Designing a nanobody against 6-carboxy-5,6,7,8-tetrahydropterin synthase

The target is 6-carboxy-5,6,7,8-tetrahydropterin synthase from Elusimicrobiota, possibly a single domain of it, and the binder is a nanobody of 119 residues. All structures here are modeled, and every statement about binding is a prediction drawn from them, not a measurement.

Target sequence: MKKVYLTQCGQFAARHGHGGTLAEASHEHNFHYEITFHGPLNEEGYLIDFRVLQDFFTHKINTRLHHADLNSLFSNPTTETLAIWLFERVQAKFPFVYSVKVAEESDRWIEYRGEE

Starting design: EVQLQESGGGLVQAGGSLRLSCAASGRTSSIGTMGWFRQAPGKEREFVAEILWRGGITYYADSVKGRFTISRDNAKNTVYLQMNSLKPEDTAVYYCAADLKNVDSDDYWGQGTQVTVSS

In silico complex, binder last:
């Protein structure tokens, strides 16, 4: 059975603070993410129904993150914890989640593959 | 379809505690996440806490972490929000919410339960 990788990319601007109420919590930062799925094709020849995937990222991921204060979503929002948060939320809704990569205004990417 | 019913709201003095419950019925085997949001008068609805059905992983807004605890009873398809050390700023209508696995982005919401914290 043939298997494929599917990567959904996205971006958003959000605020976050590591020690709470500092000036960096008052500024938005640009984030880019890549969510990769890996698995077999279904009978119709794709890994995940594109319409369901697109709808999820538009309405459940981007709308929660864009222009948000990340501290309002979970505690201690670092690039690392955001990658974990994204992975776990996507895994709650979809099979075959392979990895999440996140970058915050940087050429450095944090990647989480669901490993404990 | 999933229906959600909240209970347990009320009036409490600052520093006190309340426990909210949310019972789910309908397509409960398809639940992916359940959680709590709140809306104070004149403010937008904000996230409070959630529990991911797979693995029981919990997330809390920074403003409630350490004071509120979300938990679930899988046998009853019910989630609870234990609210301790309540403050007047916690005053709001609390809504239970659920998302389903592998389904479009529809959110399911309860009707809300009022929590009022007096100083």
């Amino acid at each position: 059975m043939k298997k494929v990788y599917l990567t959904q990319c996205g971006q958003f601007a959000a605020r976050h603070g590591h020690g709470g109420t500092l000036a960096e919590a008052s500024h938005e930062h640009n984030f880019h993410y890549e969510i990769t799925f890996h698995g077999p094709l279904n009978e119709e020849g794709y890994l995940i129904d594109f319409r369901v995937l697109q709808d999820f990222f538009t309405h459940k991921i981007n709308t929660r993150l864009h222009h948000a204060d990340l501290n309002s979503l979970f505690s201690n929002p670092t690039t690392e914890t955001l990658a974990i948060w994204l992975f776990e939320r996507v895994q709650a809704k979809f099979p075959f989640v392979y990895s999440v990569k996140v970058a915050e205004e940087s050429d450095r990417w944090i990647e989480y593959r669901g490993e404990e | 379809e999933v229906q959600l019913q909240e209970s347990g709201g009320g009036l409490v003095q600052a520093g006190g505690s309340l426990r909210l419950s949310c019972a789910a019925s309908g397509r409960t085997s398809s639940i992916g996440t359940m959680g709590w949001f709140r809306q104070a008068p004149g403010k937008e609805r904000e996230f409070v806490a959630e529990i991911l059905w797979r693995g029981g992983i919990t997330y809390y807004a920074d403003s409630v972490k350490g004071r509120f605890t979300i938990s679930r009873d899988n046998a009853k398809n019910t989630v609870y929000l234990q609210m301790n050390s309540l403050k007047p700023e916690d005053t709001a209508v609390y809504y239970c919410a659920a998302d389903l696995k592998n389904v479009d982005s529809d959110d399911y919401w309860g009707q809300g339960t009022q929590v009022t914290v007096s100083s």

Numbering runs sequentially along each chain, without an antibody scheme. The starting design sits against a largely helical, positively charged face. In the binder's CDR2, Glu50 forms salt bridges with target Arg64 and Arg89, Leu52 rests on Glu88, and Tyr59 lies against Phe74 and Trp85. In CDR3, Asp99 pairs with target Lys60 and Arg89, Asp107 also pairs with Lys60, and Leu100 and Asn102 hydrogen-bond to Lys93 through their backbones. Each variant is compared with the parent sequence, meaning the best design so far, which changes only when a mutation improves on it.

1. Mutating aspartate 107 to phenylalanine, in CDR3, gives a large predicted loss. The aspartate forms a salt bridge with target Lys60, which an uncharged ring cannot do. The variant cannot be placed on the target with confidence, so the lost charge is a likely cause rather than a demonstrated one.

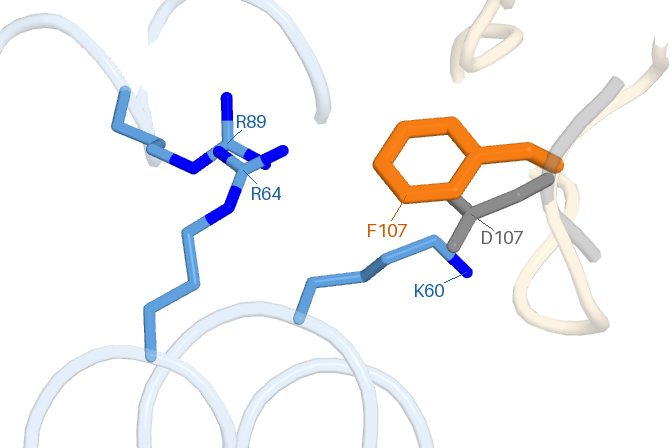
Aspartate 107 to phenylalanine near target Lys60, Arg64 and Arg89, with the old side chain gray, the new one orange and target residues blue. These views use one predicted model apiece and draw its polar contacts as dashes; a bond that most other predictions lack is treated as absent in the text.

2. Changing serine 105 to tyrosine, also in CDR3, is predicted to weaken binding greatly. The serine only grazes target Asp55, and the variant has no reliable binding geometry. A bulky ring may not fit, though so faint an original contact explains little.

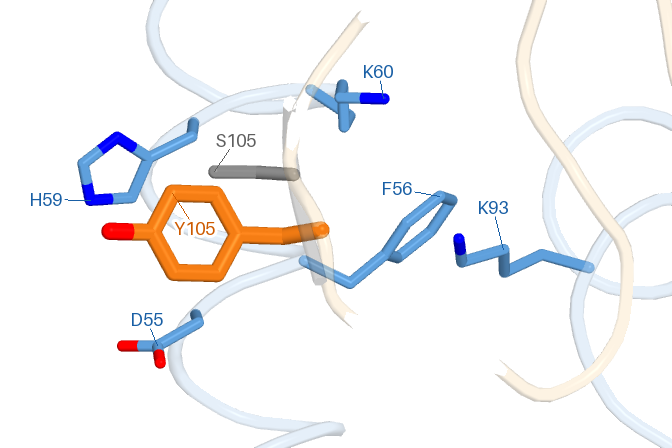
Serine 105 to tyrosine, with target Asp55, Phe56, His59, Lys60 and Lys93.

3. With aspartate 99 to tyrosine, the predicted loss is large. This CDR3 carboxylate bridges two target cations, Lys60 and Arg89, and lies against Lys93. Tyrosine removes the charge and adds bulk, and either could explain why no dependable complex emerges.

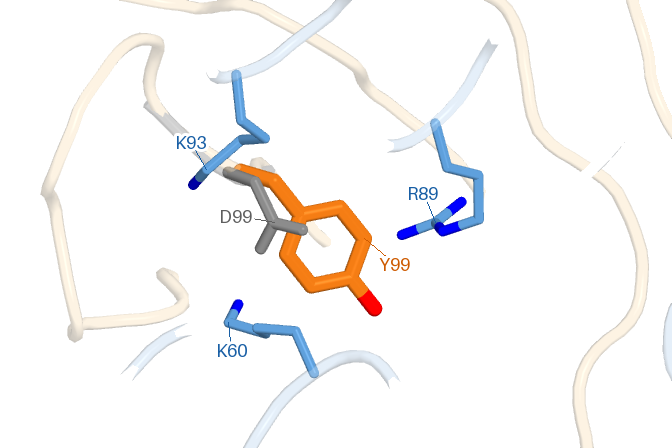
Aspartate 99 to tyrosine, laid onto the parent's pose beside target Lys60, Arg89 and Lys93.

4. Aspartate 104 to glutamate, in CDR3, leaves predicted binding about the same. The aspartate just brushes target Lys93, and the glutamate makes no lasting contact, so there seems little to gain or lose. The parent sequence stays.

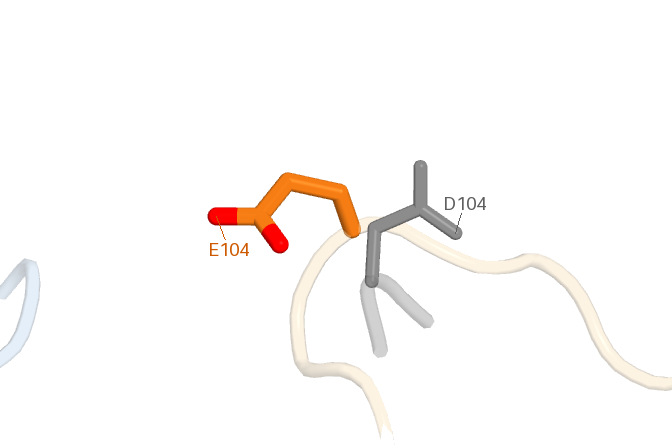
Aspartate 104 to glutamate, with the old binder laid onto the new pose and no target residue close enough to draw.

5. Serine 105 to proline is predicted to weaken binding. A marginal contact with target Asp55 gives way to equally marginal ones with Val52 and Lys93. Proline lacks both a hydroxyl and a backbone NH, and it may constrain CDR3 unfavorably.

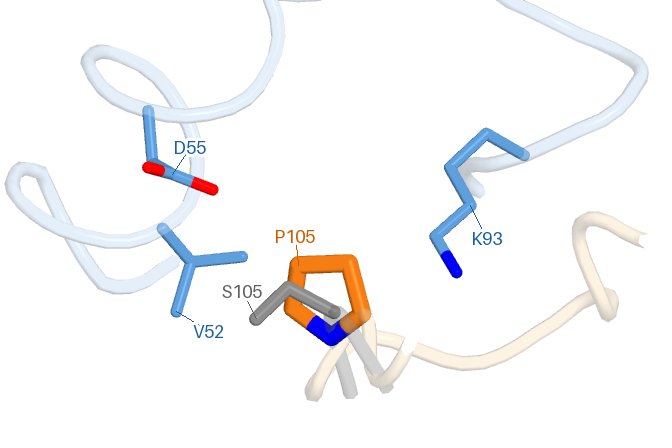
Serine 105 to proline near target Val52, Asp55 and Lys93, with the old binder laid onto the new pose.

6. Leucine 100 to methionine, in CDR3, brings a large predicted loss. Leu100 hydrogen-bonds to target Lys93 through its backbone, which methionine could also do, yet the variant's placement becomes uncertain. The contacts do not explain this result.

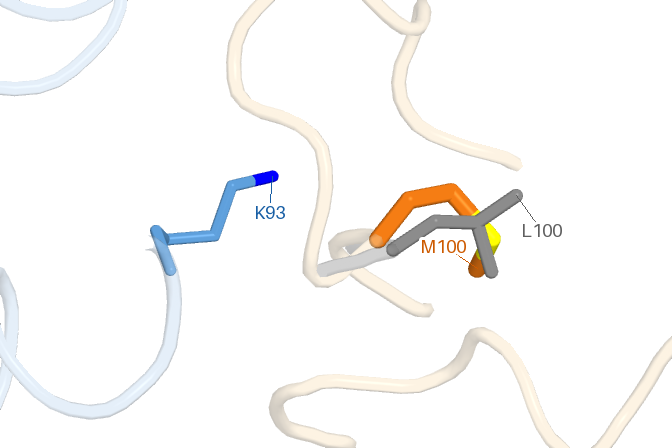
Leucine 100 to methionine, laid onto the parent's pose beside target Lys93.

7. In CDR1, glycine 32 to arginine is predicted to weaken binding sharply. The glycine lies at the edge of contact with target Ala92, and the variant finds no convincing position. A long cation may lack room here, and it also faces a positive surface.

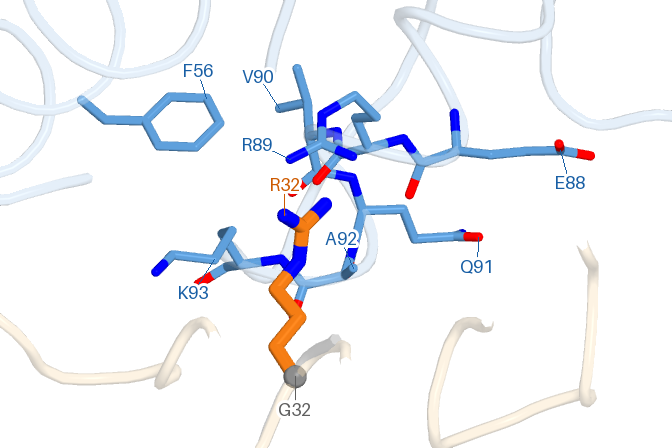
Glycine 32 to arginine, laid onto the parent's pose near target Glu88, Arg89, Ala92 and Lys93.

8. Aspartate 107 to isoleucine gives a large predicted loss. Like phenylalanine, isoleucine cannot pair with target Lys60, and again the model cannot settle on a complex. Two differently shaped hydrophobic residues faring alike suggests that the carboxylate matters.

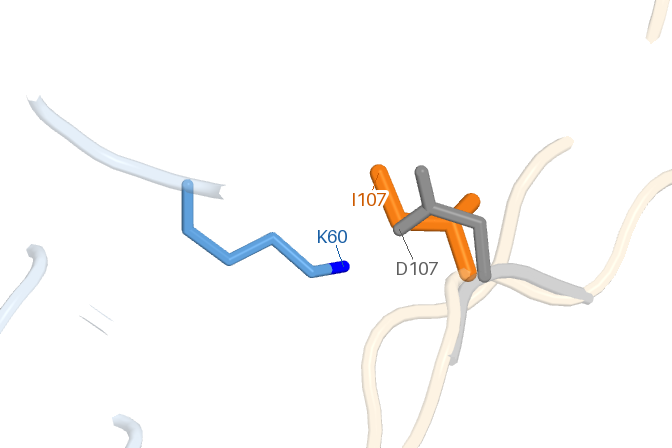
Aspartate 107 to isoleucine, laid onto the parent's pose beside target Lys60.

9. For serine 105 to glutamate, the prediction is much weaker binding. The serine sits close to target Asp55, so an acid might be repelled, but there is no trustworthy structure to check. Since tyrosine and proline also lose, a broader inference is that this position prefers a small, unconstrained residue.

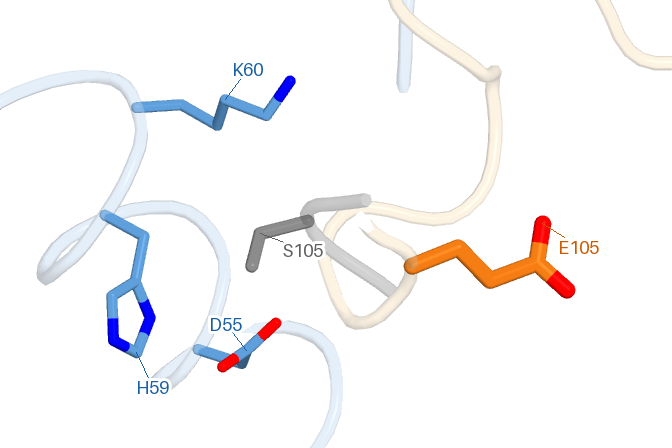
Serine 105 to glutamate, laid onto the parent's pose near target Asp55, His59 and Lys60.

10. Aspartate 99 to glutamate is predicted to strengthen binding. Glutamate keeps the salt bridges to target Lys60 and Arg89 and the packing on Lys93. Nearby, binder Asn102 gains a backbone hydrogen bond to Lys93 while Leu100 loses one. The extra methylene probably lets the same charge reach its partners more comfortably. This variant becomes the parent sequence.

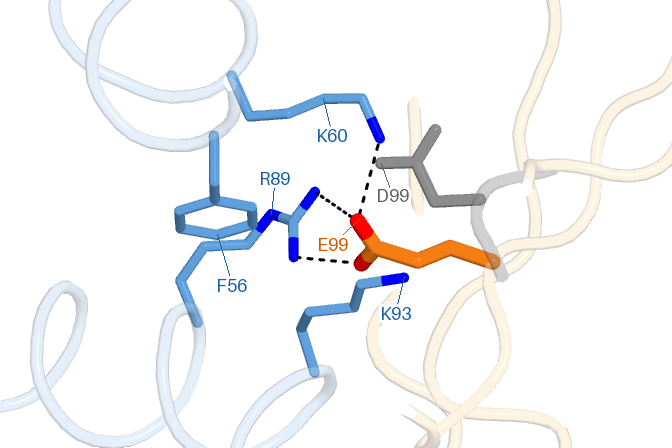
Aspartate 99 to glutamate among target Phe56, Lys60, Arg89 and Lys93.

11. Tyrosine 59 to phenylalanine, in CDR2, gives a predicted gain. In the current parent, the tyrosine hydrogen-bonds to the backbone of target Arg64 and packs against Arg64, Leu73 and Trp85. Phenylalanine gives up the hydrogen bond but keeps that packing and adds Leu65 and Phe74, while binder Asp62 picks up target Ala68. This largely hydrophobic patch seems to suit a plain ring better than one bearing a hydroxyl. The mutation is carried forward.

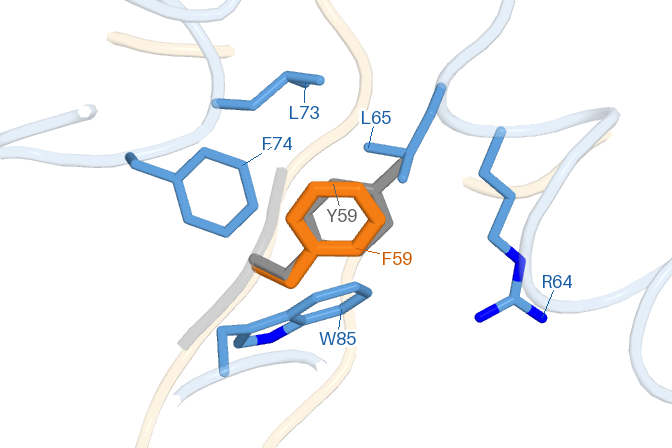
Tyrosine 59 to phenylalanine, with target Arg64, Leu65, Leu73, Phe74 and Trp85.

12. Glutamate 99 to glutamine is predicted to weaken binding. The two salt bridges to target Lys60 and Arg89 become hydrogen bonds, packing on Lys93 remains, and a bond to the Ala92 backbone appears. Because the two side chains are nearly the same size, the comparison points to the negative charge as the valuable feature.

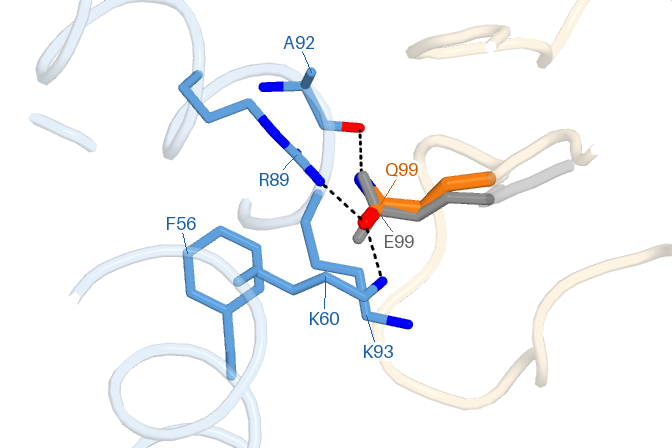
Glutamate 99 to glutamine, with target Lys60, Arg89, Ala92 and Lys93.

13. Threonine 33 to valine, in CDR1, makes no appreciable predicted difference. These similarly shaped residues both skim target Arg89 and Ala92, so the hydroxyl appears to contribute little. Threonine is retained.

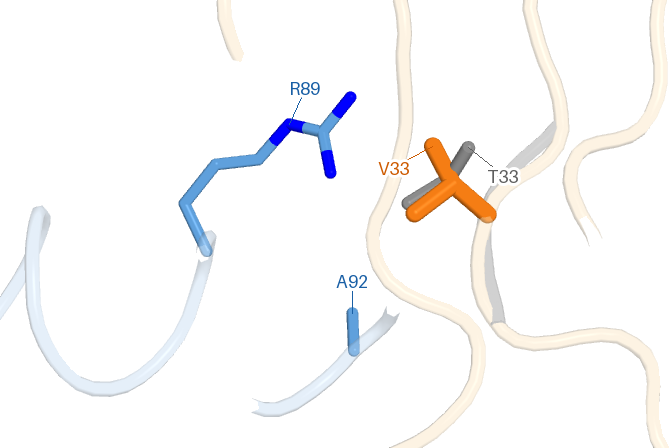
Threonine 33 to valine beside target Arg89 and Ala92.

14. Valine 103 to arginine, in CDR3, yields a predicted gain. Valine simply rests on target Phe94. Arginine hydrogen-bonds to the backbones of Pro40, Tyr46 and Leu47, packs against Asn42 and Phe96, and makes a main-chain bond with Asp49. Its length and multiple donors plausibly suit the backbone carbonyls there. Elsewhere, binder Leu52, Lys65 and Leu100 gain contacts with target Ala92, Leu73 and Lys93 respectively, while Phe59 leaves Leu65 and Asp62 leaves Ala68 and Asp69. Arg103 joins Glu99 and Phe59 in the parent sequence.

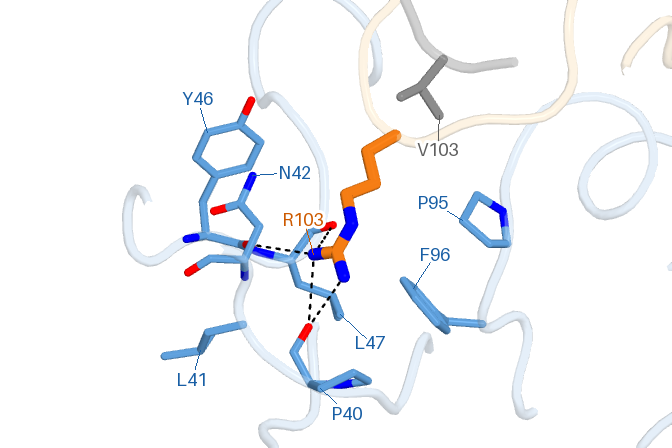
Valine 103 to arginine, with target Pro40, Asn42, Tyr46, Leu47 and Phe96.

15. Leucine 52 to glutamate, in CDR2, produces a large predicted loss. Leucine packs against target Glu88, Arg89 and Ala92. Glutamate forms a salt bridge with Arg89 and both hydrogen-bonds to and packs on Trp85, but the binder shifts. Binder Glu50 loses its packing on Arg89, Ile57 moves from Glu88 to Phe74, Phe59 leaves Phe74, and Arg103 picks up Phe94. The new salt bridge apparently cannot repay the lost nonpolar fit, perhaps partly because target Glu88 repels an acid.

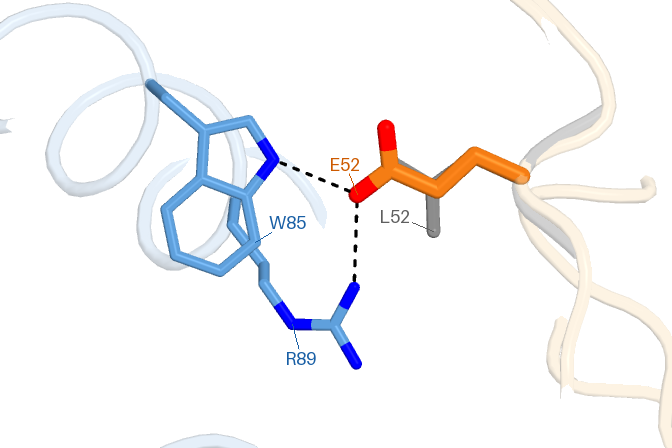
Leucine 52 to glutamate near target Trp85 and Arg89, with the old binder laid onto the new pose.

16. Arginine 103 to tyrosine is predicted to weaken binding substantially. The bonds to target Pro40, Tyr46, Leu47 and Asp49 give way to packing on Val52, Phe94 and Pro95 and a main-chain bond with Lys93. Binder Leu52, Phe59 and Lys101 each lose a contact, and new ones, including a salt bridge from binder Asp62 to target Arg15, do not compensate. As with valine, packing near Phe94 seems worth less than arginine's hydrogen bonds.

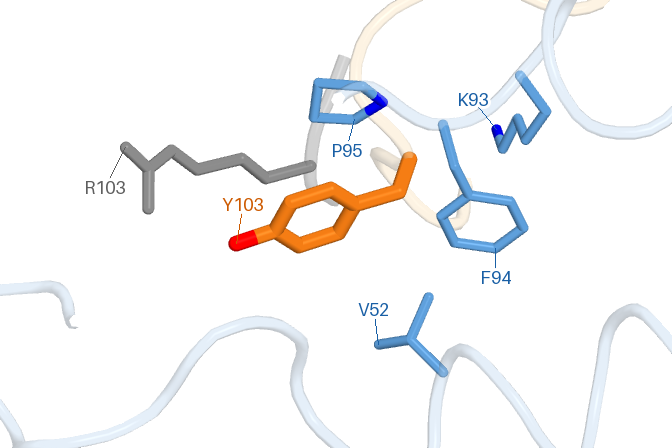
Arginine 103 to tyrosine near target Val52, Lys93, Phe94 and Pro95, with the old binder laid onto the new pose.

17. A predicted loss follows lysine 101 to serine, in CDR3. Lysine lies along target residues Gln91 to Phe94 and hydrogen-bonds to the Gln91 backbone, whereas serine makes only a bond to the Ala92 backbone. Binder Phe59 and Asp104 gain contacts, but Arg103 loses target Asn42 and Asp49, and Asp104 loses Tyr46. The long side chain probably supplies packing and helps position its neighbors.

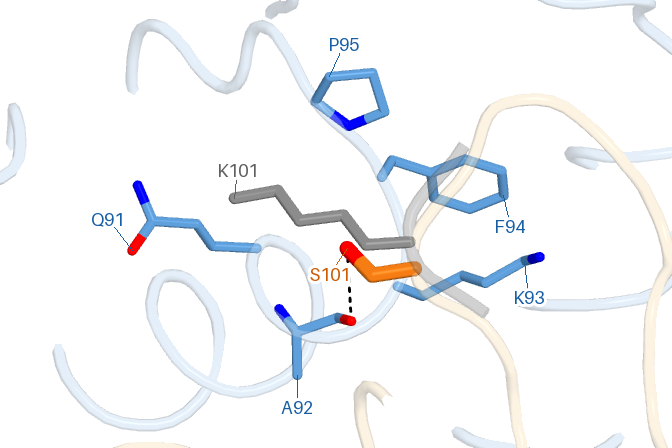
Lysine 101 to serine along target Gln91, Ala92, Lys93 and Phe94.

18. Glycine 32 to isoleucine causes a large predicted loss. Where glycine lightly meets target Ala92, isoleucine adds a branched side chain, and no credible arrangement is found. Isoleucine is neutral, so crowding explains this and the arginine result better than charge alone.

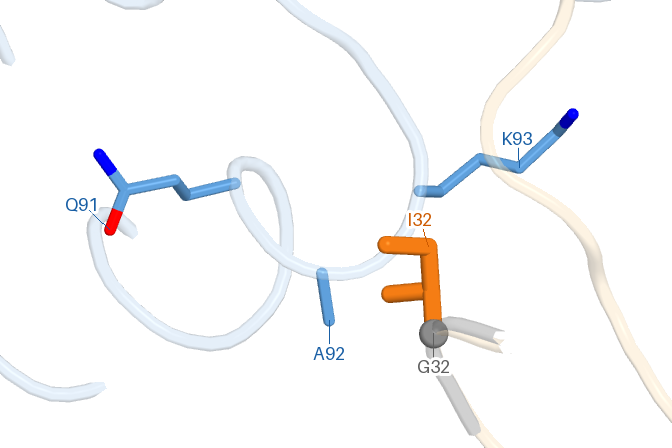
Glycine 32 to isoleucine, laid onto the parent's pose beside target Gln91, Ala92 and Lys93.

19. Glycine 32 to serine is predicted to weaken binding. Serine adds a hydrogen bond to the backbone of target Ala92, and binder Arg103 gains packing on Leu47, Ile48 and Pro95. However, binder Glu50 and Leu52 lose packing on Arg89, and Ile57 loses Glu88. Even a small side chain here seems to disturb how CDR2 sits, though at less cost than larger ones.

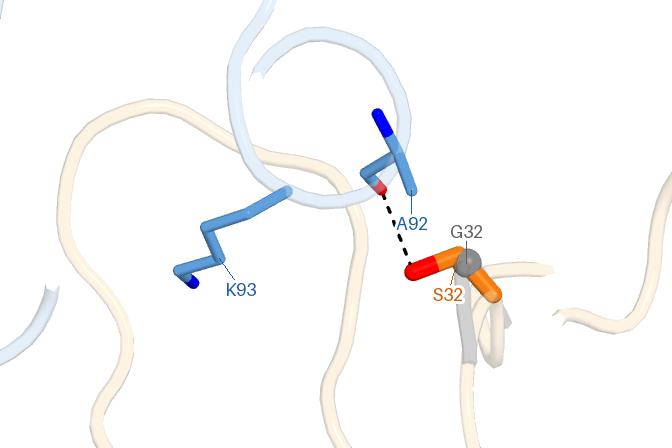
Glycine 32 to serine beside target Ala92 and Lys93.

The best design carries three mutations: tyrosine 59 to phenylalanine, aspartate 99 to glutamate and valine 103 to arginine. It is predicted to bind far better than the starting design, and its interface is modeled with confidence.

Final design: EVQLQESGGGLVQAGGSLRLSCAASGRTSSIGTMGWFRQAPGKEREFVAEILWRGGITFYADSVKGRFTISRDNAKNTVYLQMNSLKPEDTAVYYCAAELKNRDSDDYWGQGTQVTVSS

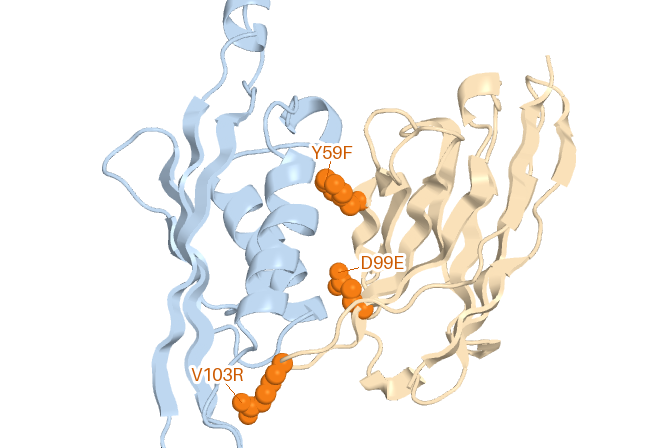
The final complex, with the target pale blue, the binder pale orange and the side chains that differ from the start as orange spheres.

The predictions favor a binder that meets the target's Lys60, Arg64 and Arg89 with acids at positions 50, 99 and 107, with glutamate preferred at 99, although position 50 is untested. They favor nonpolar packing from binder Leu52 on target Glu88, Arg89 and Ala92, and from Phe59 on Leu73, Phe74 and Trp85. In CDR3, they favor the long side chain of Lys101 along target Gln91 to Phe94, and the donors of Arg103 against the backbone of Pro40, Tyr46 and Leu47. Binder Leu100, Asn102 and Ser105 complete the fit with hydrogen bonds to target Lys93.

The changes predicted to be costly are removing the charge at 99 or 107, putting an acid at 52, shortening 101, and replacing Gly32, Leu100, Arg103 or Ser105 with the residues tried. Positions 33 and 104 tolerate the conservative swaps tested. Above all, the predictions favor a new polar contact only when the surrounding fit largely survives.